# Exploring a nanobody interface on a GIY-YIG nuclease family protein

The surface this nanobody covers is made of one face of a helix, a short strand and nearby loop residues. It belongs to a GIY-YIG nuclease family protein from the Bacteroidota/Chlorobiota group. All structures here, and every gain, loss or tie in binding, are computed estimates and not measurements.

Target sequence: MFSVYILQSESTGTYYVGQTQDVHKRLLRHNAGGSPSTRAARPWTLKYHKEFTTRSEAVKAERYIKRQKSHQFIQKVIEEGLQIVRGSRHPDAIGT

Starting nanobody: EVQLVESGGGLVQAGGSLRLSCVASGIILSRSMTAWYRQPPGNERDWVATIYKTEIYYADSVKGRFTVSRDNAKNTLYLQMNSLEPEDTATYYCWDAFRGIWGQGTLVTVSS

Predicted complex (target, then binder):
Amino acid sequence: MFSVYILQSESTGTYYVGQTQDVHKRLLRHNAGGSPSTRAARPWTLKYHKEFTTRSEAVKAERYIKRQKSHQFIQKVIEEGLQIVRGSRHPDAIGT
Amino acid sequence: EVQLVESGGGLVQAGGSLRLSCVASGIILSRSMTAWYRQPPGNERDWVATIYKTEIYYADSVKGRFTVSRDNAKNTLYLQMNSLEPEDTATYYCWDAFRGIWGQGTLVTVSS
Repeated sequence: MFSVYILQSESTGTYYVGQTQDVHKRLLRHNAGGSPSTRAARPWTLKYHKEFTTRSEAVKAERYIKRQKSHQFIQKVIEEGLQIVRGSRHPDAIGT
Repeated sequence: EVQLVESGGGLVQAGGSLRLSCVASGIILSRSMTAWYRQPPGNERDWVATIYKTEIYYADSVKGRFTVSRDNAKNTLYLQMNSLEPEDTATYYCWDAFRGIWGQGTLVTVSS
């Protein structure tokens, strides 16, 4: 199983988006200081994750969320879940 | 309502020991990722240790001196602090990574 996940920094309020085979182990590593990109903004709260059967799906989901470059979009994913984008014609839509 | 309540802080001489407790309600600690943090007077919060299931990780500054444990029946997280140094003086907090909540903290003062 492969997952896309979203973290929020308690210190800065910023989001981090990633993909992994084990969300809880990855979160533990981020909060233990094992990843330079997230170390300075610790601690991180797990706000969302979604499982996929393939790595390709998880990578596409990660890329799709990142390409929006939108705090508001990430908040909507956290509240409503990541959806197959209805009405979107953009090639970055998940599962297309 | 989710709450974390720390206790067990106090005044101790250098070289001494204390055990802190964090009692949780509204979450099941055995199913969560929980950490100890500390905030020295006038400084930022520093990571101390994290527990998830049976995996426990420690900051280098406390390895070998501090031990984390969890009593699932009491839904309580512990921090056993040994060989305390004046630099360990801080307010100690427990924090839950899945809910993003902090306890109120418990003050530990280590005198030289």

Residues are numbered sequentially along each chain, not by an antibody scheme. The target's helix presents His24, Lys25, Leu27, Leu28, Asn31 and Ala32, its strand carries Trp44, Thr45 and Leu46, and Glu10 and Pro43 lie in loops. Each candidate is built on and compared with the baseline, the best design so far.

## 1. G100W

Is G100W likely to harm binding?

Result: Yes, the predicted loss is large. The binder's Gly100, in CDR3, only grazes target Glu10 and Thr45. With tryptophan there, the nanobody cannot be placed reliably on the target. The loop may lack room for a side chain, or need glycine's backbone freedom.

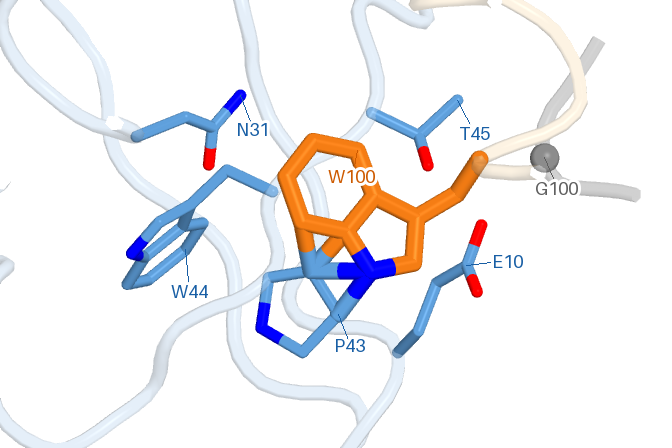
G100W beside target Glu10, Pro43 and Thr45, with the old side chain in gray, the new one in orange and target residues in blue. These views use one predicted model apiece and draw its polar contacts as dashes; only those that persist from model to model count as bonds in the text.

## 2. A97L

Is the A97L variant predicted to be a stronger binder?

Result: No, it is predicted to be far weaker. Ala97 in the binder's CDR3 forms a backbone-to-backbone hydrogen bond with target Leu46, and the leucine variant has no dependable binding pose. That bond needs the chains close together, which a larger side chain probably prevents.

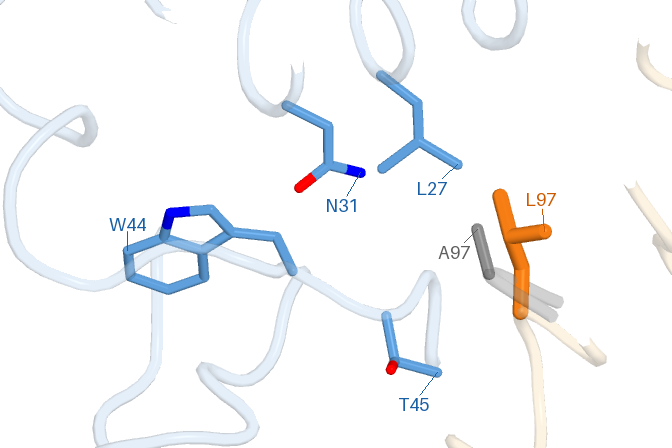
A97L with target Leu27, Asn31, Trp44 and Thr45.

## 3. T50P and Y52L

Do T50P and Y52L together leave predicted binding increased, decreased or unchanged?

Result: Greatly decreased. In the binder's CDR2, Thr50 rests against target Leu28, while Tyr52 lies on target His24 and hydrogen-bonds to it. The candidate's placement is uncertain. Proline may distort the backbone and leucine lacks tyrosine's hydroxyl, but their effects cannot be separated.

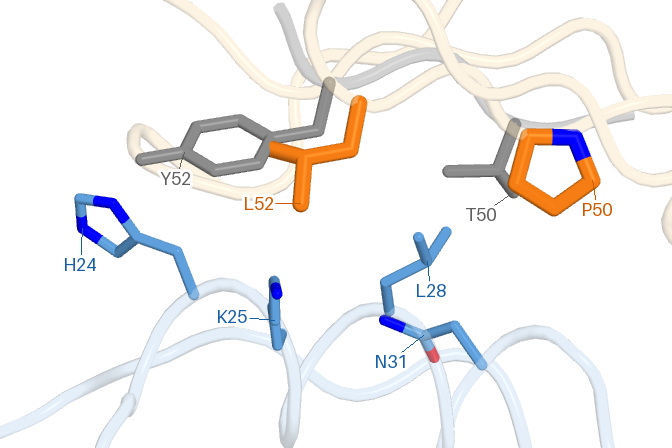
T50P and Y52L with target His24, Lys25 and Leu28.

## 4. R31T

Would the R31T variant be preferred over the baseline for engaging the target?

Result: No, the two are predicted to bind about equally. Neither arginine nor threonine at this CDR1 position keeps a consistent contact with the target, which probably explains the tolerance. Binder Tyr52 picks up contact with target Leu28 without evident benefit, and the baseline stays.

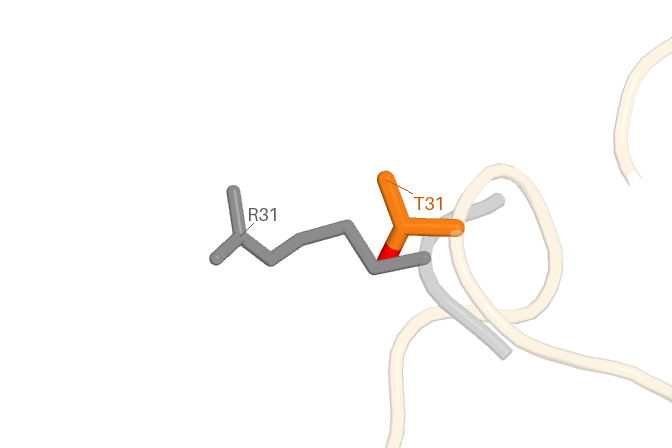
R31T, with no target residue close enough to be drawn.

## 5. Y52I and E55S

If the budget covers only predicted improvements, does Y52I with E55S qualify?

Result: It doesn't; predicted binding falls steeply. These CDR2 changes remove the tyrosine that hydrogen-bonds to target His24 and shorten the glutamate lying against target Leu28. No credible complex emerges. Both candidates lacking binder Tyr52 fare badly, suggesting that it matters, though each carries a second change.

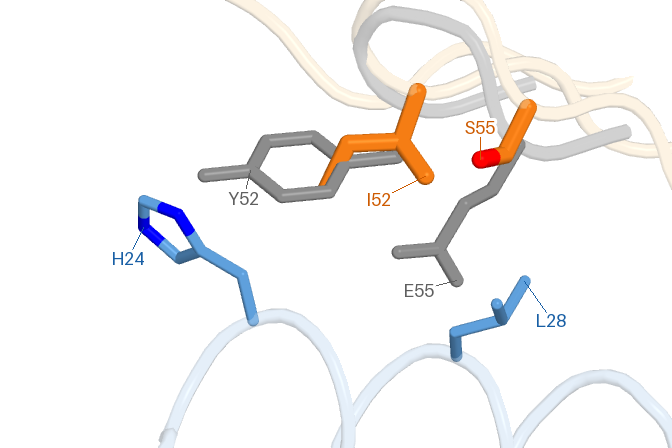
Y52I and E55S with target His24 and Leu28.

## 6. A97E

Is A97E likely to harm binding?

Result: Yes, it is likely very harmful. As with leucine, the pose becomes unreliable once binder Ala97, whose backbone bonds to target Leu46, is replaced. A hydrophobic and a charged side chain both do badly, so size is the simplest shared explanation.

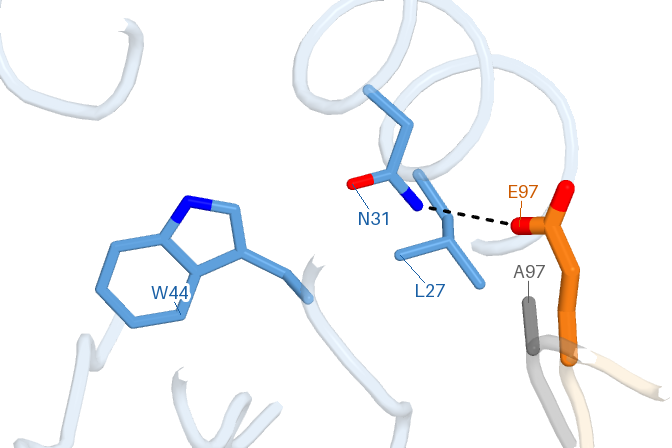
A97E with target Leu27, Asn31 and Trp44.

## 7. R99T

Is the R99T variant predicted to be a stronger binder?

Result: Yes, it is predicted to be stronger and becomes the baseline. At this CDR3 position, arginine and threonine both only brush target Thr45, so their contacts do not explain the gain. A shorter, uncharged side chain may help the loop settle.

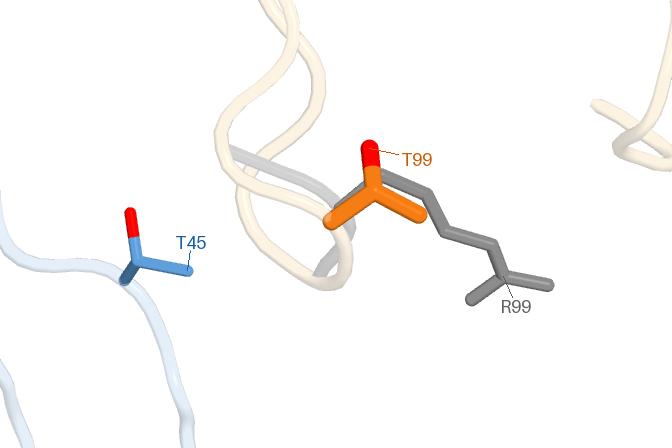
R99T with target Thr45.

## 8. F98L

Does F98L leave predicted binding increased, decreased or unchanged?

Result: Essentially unchanged. In the current baseline, CDR3's Phe98 nestles against target His24, Leu27 and Leu46. Leucine loses Leu27 but keeps His24 and Leu46, suggesting that hydrophobic contact matters more here than an aromatic ring. The baseline retains phenylalanine.

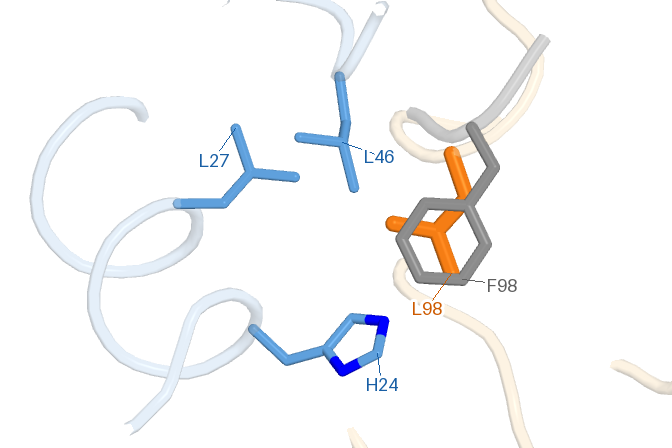
F98L with target His24, Leu27 and Leu46.

## 9. Y57G

Would the Y57G variant be preferred over the baseline?

Result: No, the baseline is predicted to bind better. Binder Tyr57, in CDR2, leans on target Leu28, whereas glycine makes no lasting contact. Removing the side chain presumably leaves that nonpolar part of the helix less well covered.

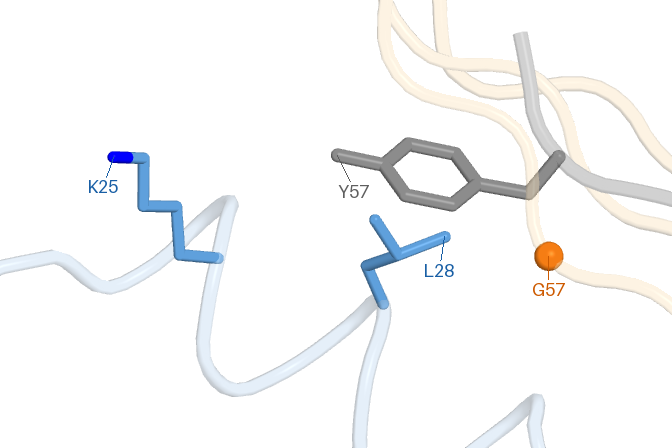
Y57G with target Lys25 and Leu28.

## 10. F98N

On a budget reserved for predicted improvements, does F98N qualify?

Result: It doesn't; predicted binding drops sharply. Without binder Phe98 against target His24, Leu27 and Leu46, the candidate finds no well-defined pose. Asparagine is close in size to the tolerated leucine, so its polar amide is the likely mismatch with this largely hydrophobic patch.

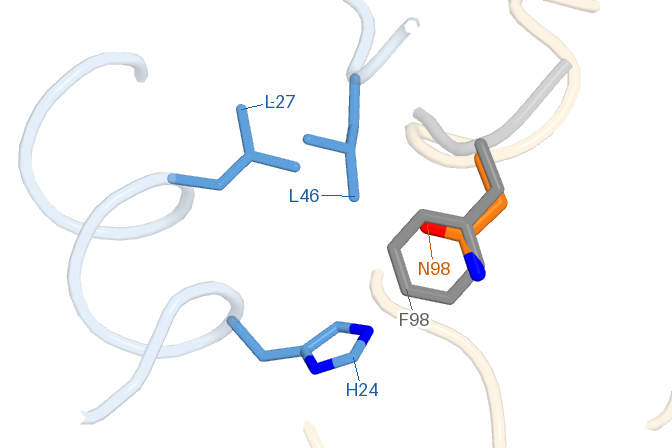
F98N with target His24, Leu27 and Leu46.

## 11. F98W and T99R

Is combining F98W with T99R likely to harm binding?

Result: Yes, the predicted harm is large. The binder's Phe98 fits against target His24, Leu27 and Leu46, and its Thr99 skims Thr45, but the candidate cannot be positioned with confidence. Restoring Arg99 undoes an earlier gain. Since the sequence now differs from the starting design only by Trp98, the lost pose suggests that tryptophan is too bulky here.

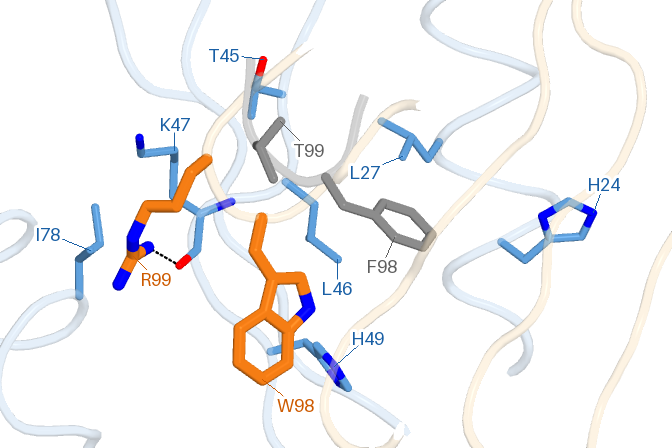
F98W and T99R with target His24, Leu27, Thr45 and Leu46.

## 12. W95L and F98T

Is the variant with W95L and F98T predicted to be a stronger binder?

Result: No, it is predicted to be much weaker. In CDR3, Trp95 spreads across target Glu10, Pro43, Trp44 and Thr45, while Phe98 reaches His24, Leu27 and Leu46. Shrinking both leaves no trustworthy pose, plausibly because so much nonpolar surface disappears. Neither change can be blamed alone.

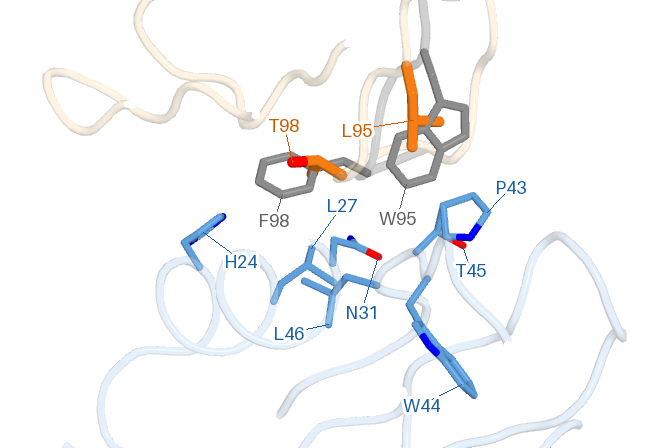
W95L and F98T with target His24, Leu27, Pro43, Trp44, Thr45 and Leu46.

## 13. E55I and W95L

Do E55I and W95L together leave predicted binding increased, decreased or unchanged?

Result: About unchanged, but the nanobody sits differently. In the baseline, binder Glu55 forms a salt bridge with target Lys25, and binder Trp95 covers the patch around Pro43. Now Ile55 lies against target Thr45 and Leu95 just reaches target Leu28. The tie therefore does not show that leucine can do tryptophan's job in the original pose. The baseline stays.

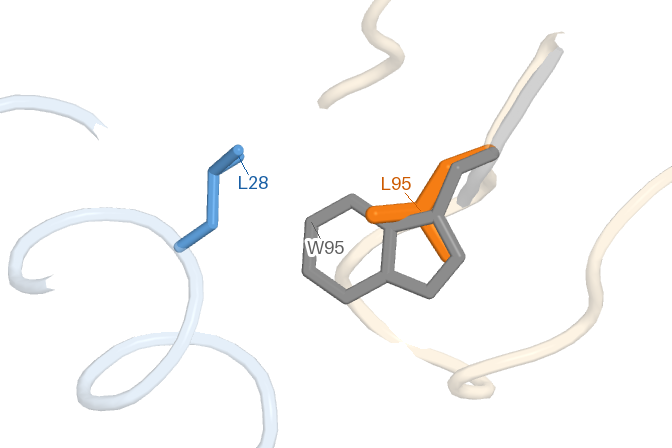
W95L near target Leu28, with the old binder laid onto the new pose.

## 14. Y57D and F98Y

Would the variant with Y57D and F98Y be preferred over the baseline?

Result: No, the baseline is predicted to bind better. Binder Asp57 has only slight contact with target Leu28, where tyrosine sat snugly. Binder Tyr98 keeps target His24 and Leu27 and gains a hydrogen bond to His24, but loses Leu46. Meanwhile, binder Tyr52 loses its own bond to His24. Either a charge beside Leu28 or this exchange of bonds could account for the decline.

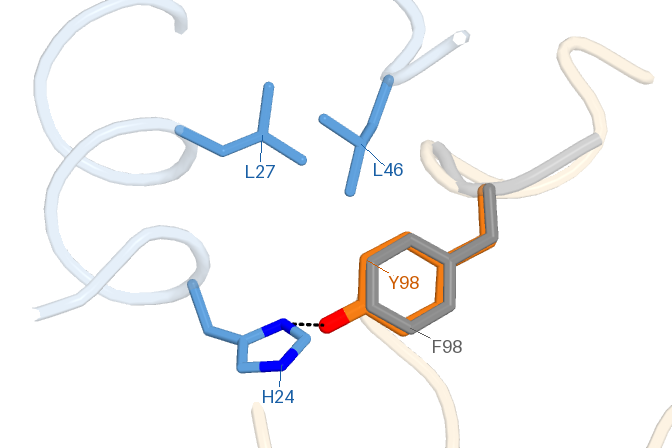
F98Y with target His24, Leu27 and Leu46.

## 15. Y57V

With funds only for predicted improvements, does Y57V qualify?

Result: It qualifies; predicted binding goes up, and Val57 joins Thr99 in the baseline. Valine preserves the contact with target Leu28, and binder Glu55 now rests against that leucine too. Read alongside glycine and aspartate, this suggests that the position wants a nonpolar side chain, and that a compact one may let its neighbor fit better.

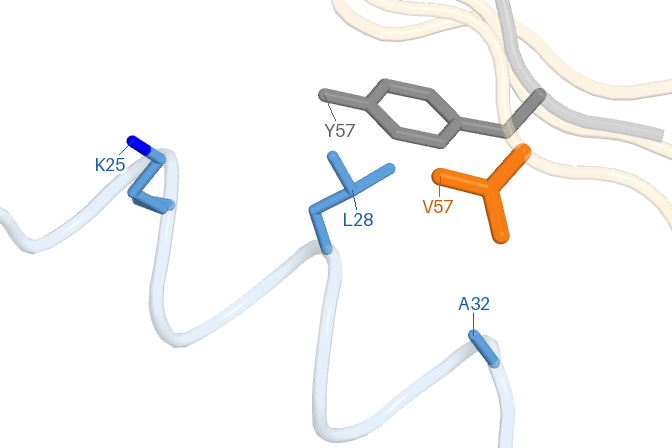
Y57V with target Lys25, Leu28 and Ala32.

## 16. G100S

Is G100S likely to harm binding?

Result: Yes, the predicted loss is large. Where glycine made only glancing contacts, binder Ser100 hydrogen-bonds to target Glu10 and presses on Thr45. Binder Glu55 also gains a salt bridge with target Lys25. However, binder Ala97 loses its backbone bond to target Leu46, and binder Phe98 loses touch with the same residue. Even a small side chain seems to shift CDR3 off the strand, at a cost the new polar contacts do not repay.

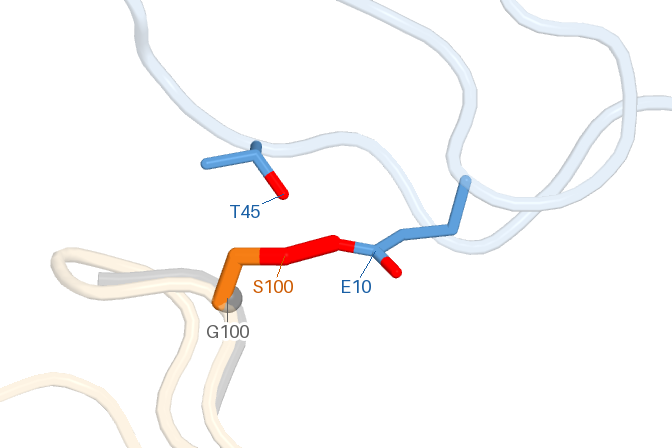
G100S with target Glu10 and Thr45.

## 17. T34I and F98L

Is the variant with T34I and F98L predicted to be a stronger binder?

Result: Yes, it is predicted to be stronger, and both changes are kept. Binder Leu98 again holds target His24 and Leu46 while giving up Leu27. At position 34 in CDR1, neither threonine nor isoleucine stays in contact with the target, so the contacts do not explain the gain. F98L was neutral on an earlier baseline, hinting at an indirect role for Ile34, but T34I is never tried alone.

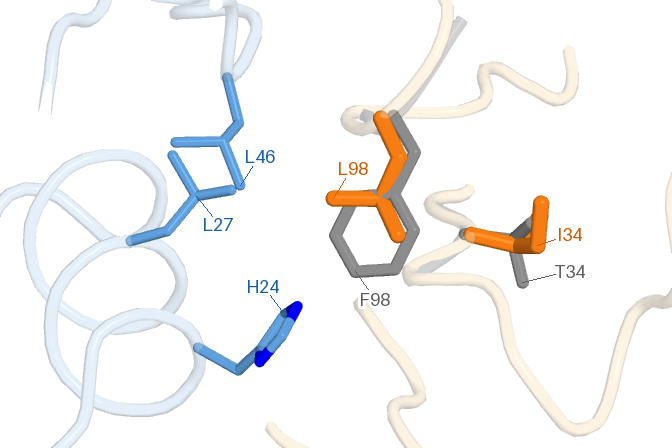
T34I and F98L with target His24, Leu27 and Leu46.

## What the target wants from a binder

The best design overall carries T34I, Y57V, F98L and R99T. It is predicted to bind far better than the starting nanobody, with a confidently modelled interface.

Final nanobody: EVQLVESGGGLVQAGGSLRLSCVASGIILSRSMIAWYRQPPGNERDWVATIYKTEIVYADSVKGRFTVSRDNAKNTLYLQMNSLEPEDTATYYCWDALTGIWGQGTLVTVSS

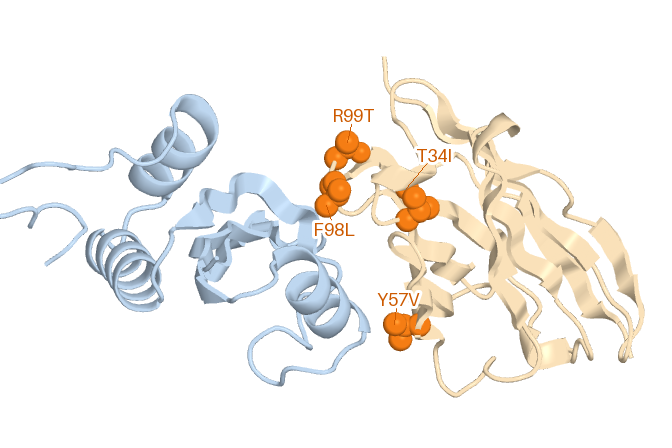
The whole final complex, with the target in pale blue, the binder in pale orange and the side chains that differ from the start as orange spheres.

Along the target's helix, the predictions favor nonpolar cover for Leu28, where compact binder Val57 joins Met33, Thr50 and Glu55. They also favor keeping binder Tyr52, hydrogen-bonded to target His24. Binder position 98, between target His24 and Leu46, suits a medium-sized hydrophobic residue, either leucine or phenylalanine.

Along the strand, they favor small Ala97 and Gly100 in CDR3, which appear to preserve the backbone bond to target Leu46, and threonine over arginine at position 99. In this pose, binder Trp95 supplies a broad surface against target Glu10 and Pro43 through Thr45. The framework contributes too, though its residues go untested: Tyr37 and Trp102 meet target Pro43, Trp102 hydrogen-bonds to Glu10, and Trp47 meets Ala32.

The predictions argue against enlarging binder positions 97 or 100, stripping the side chain from 57, placing a small polar or very bulky residue at 98, and adding polar contacts at the expense of the hold on target Leu46.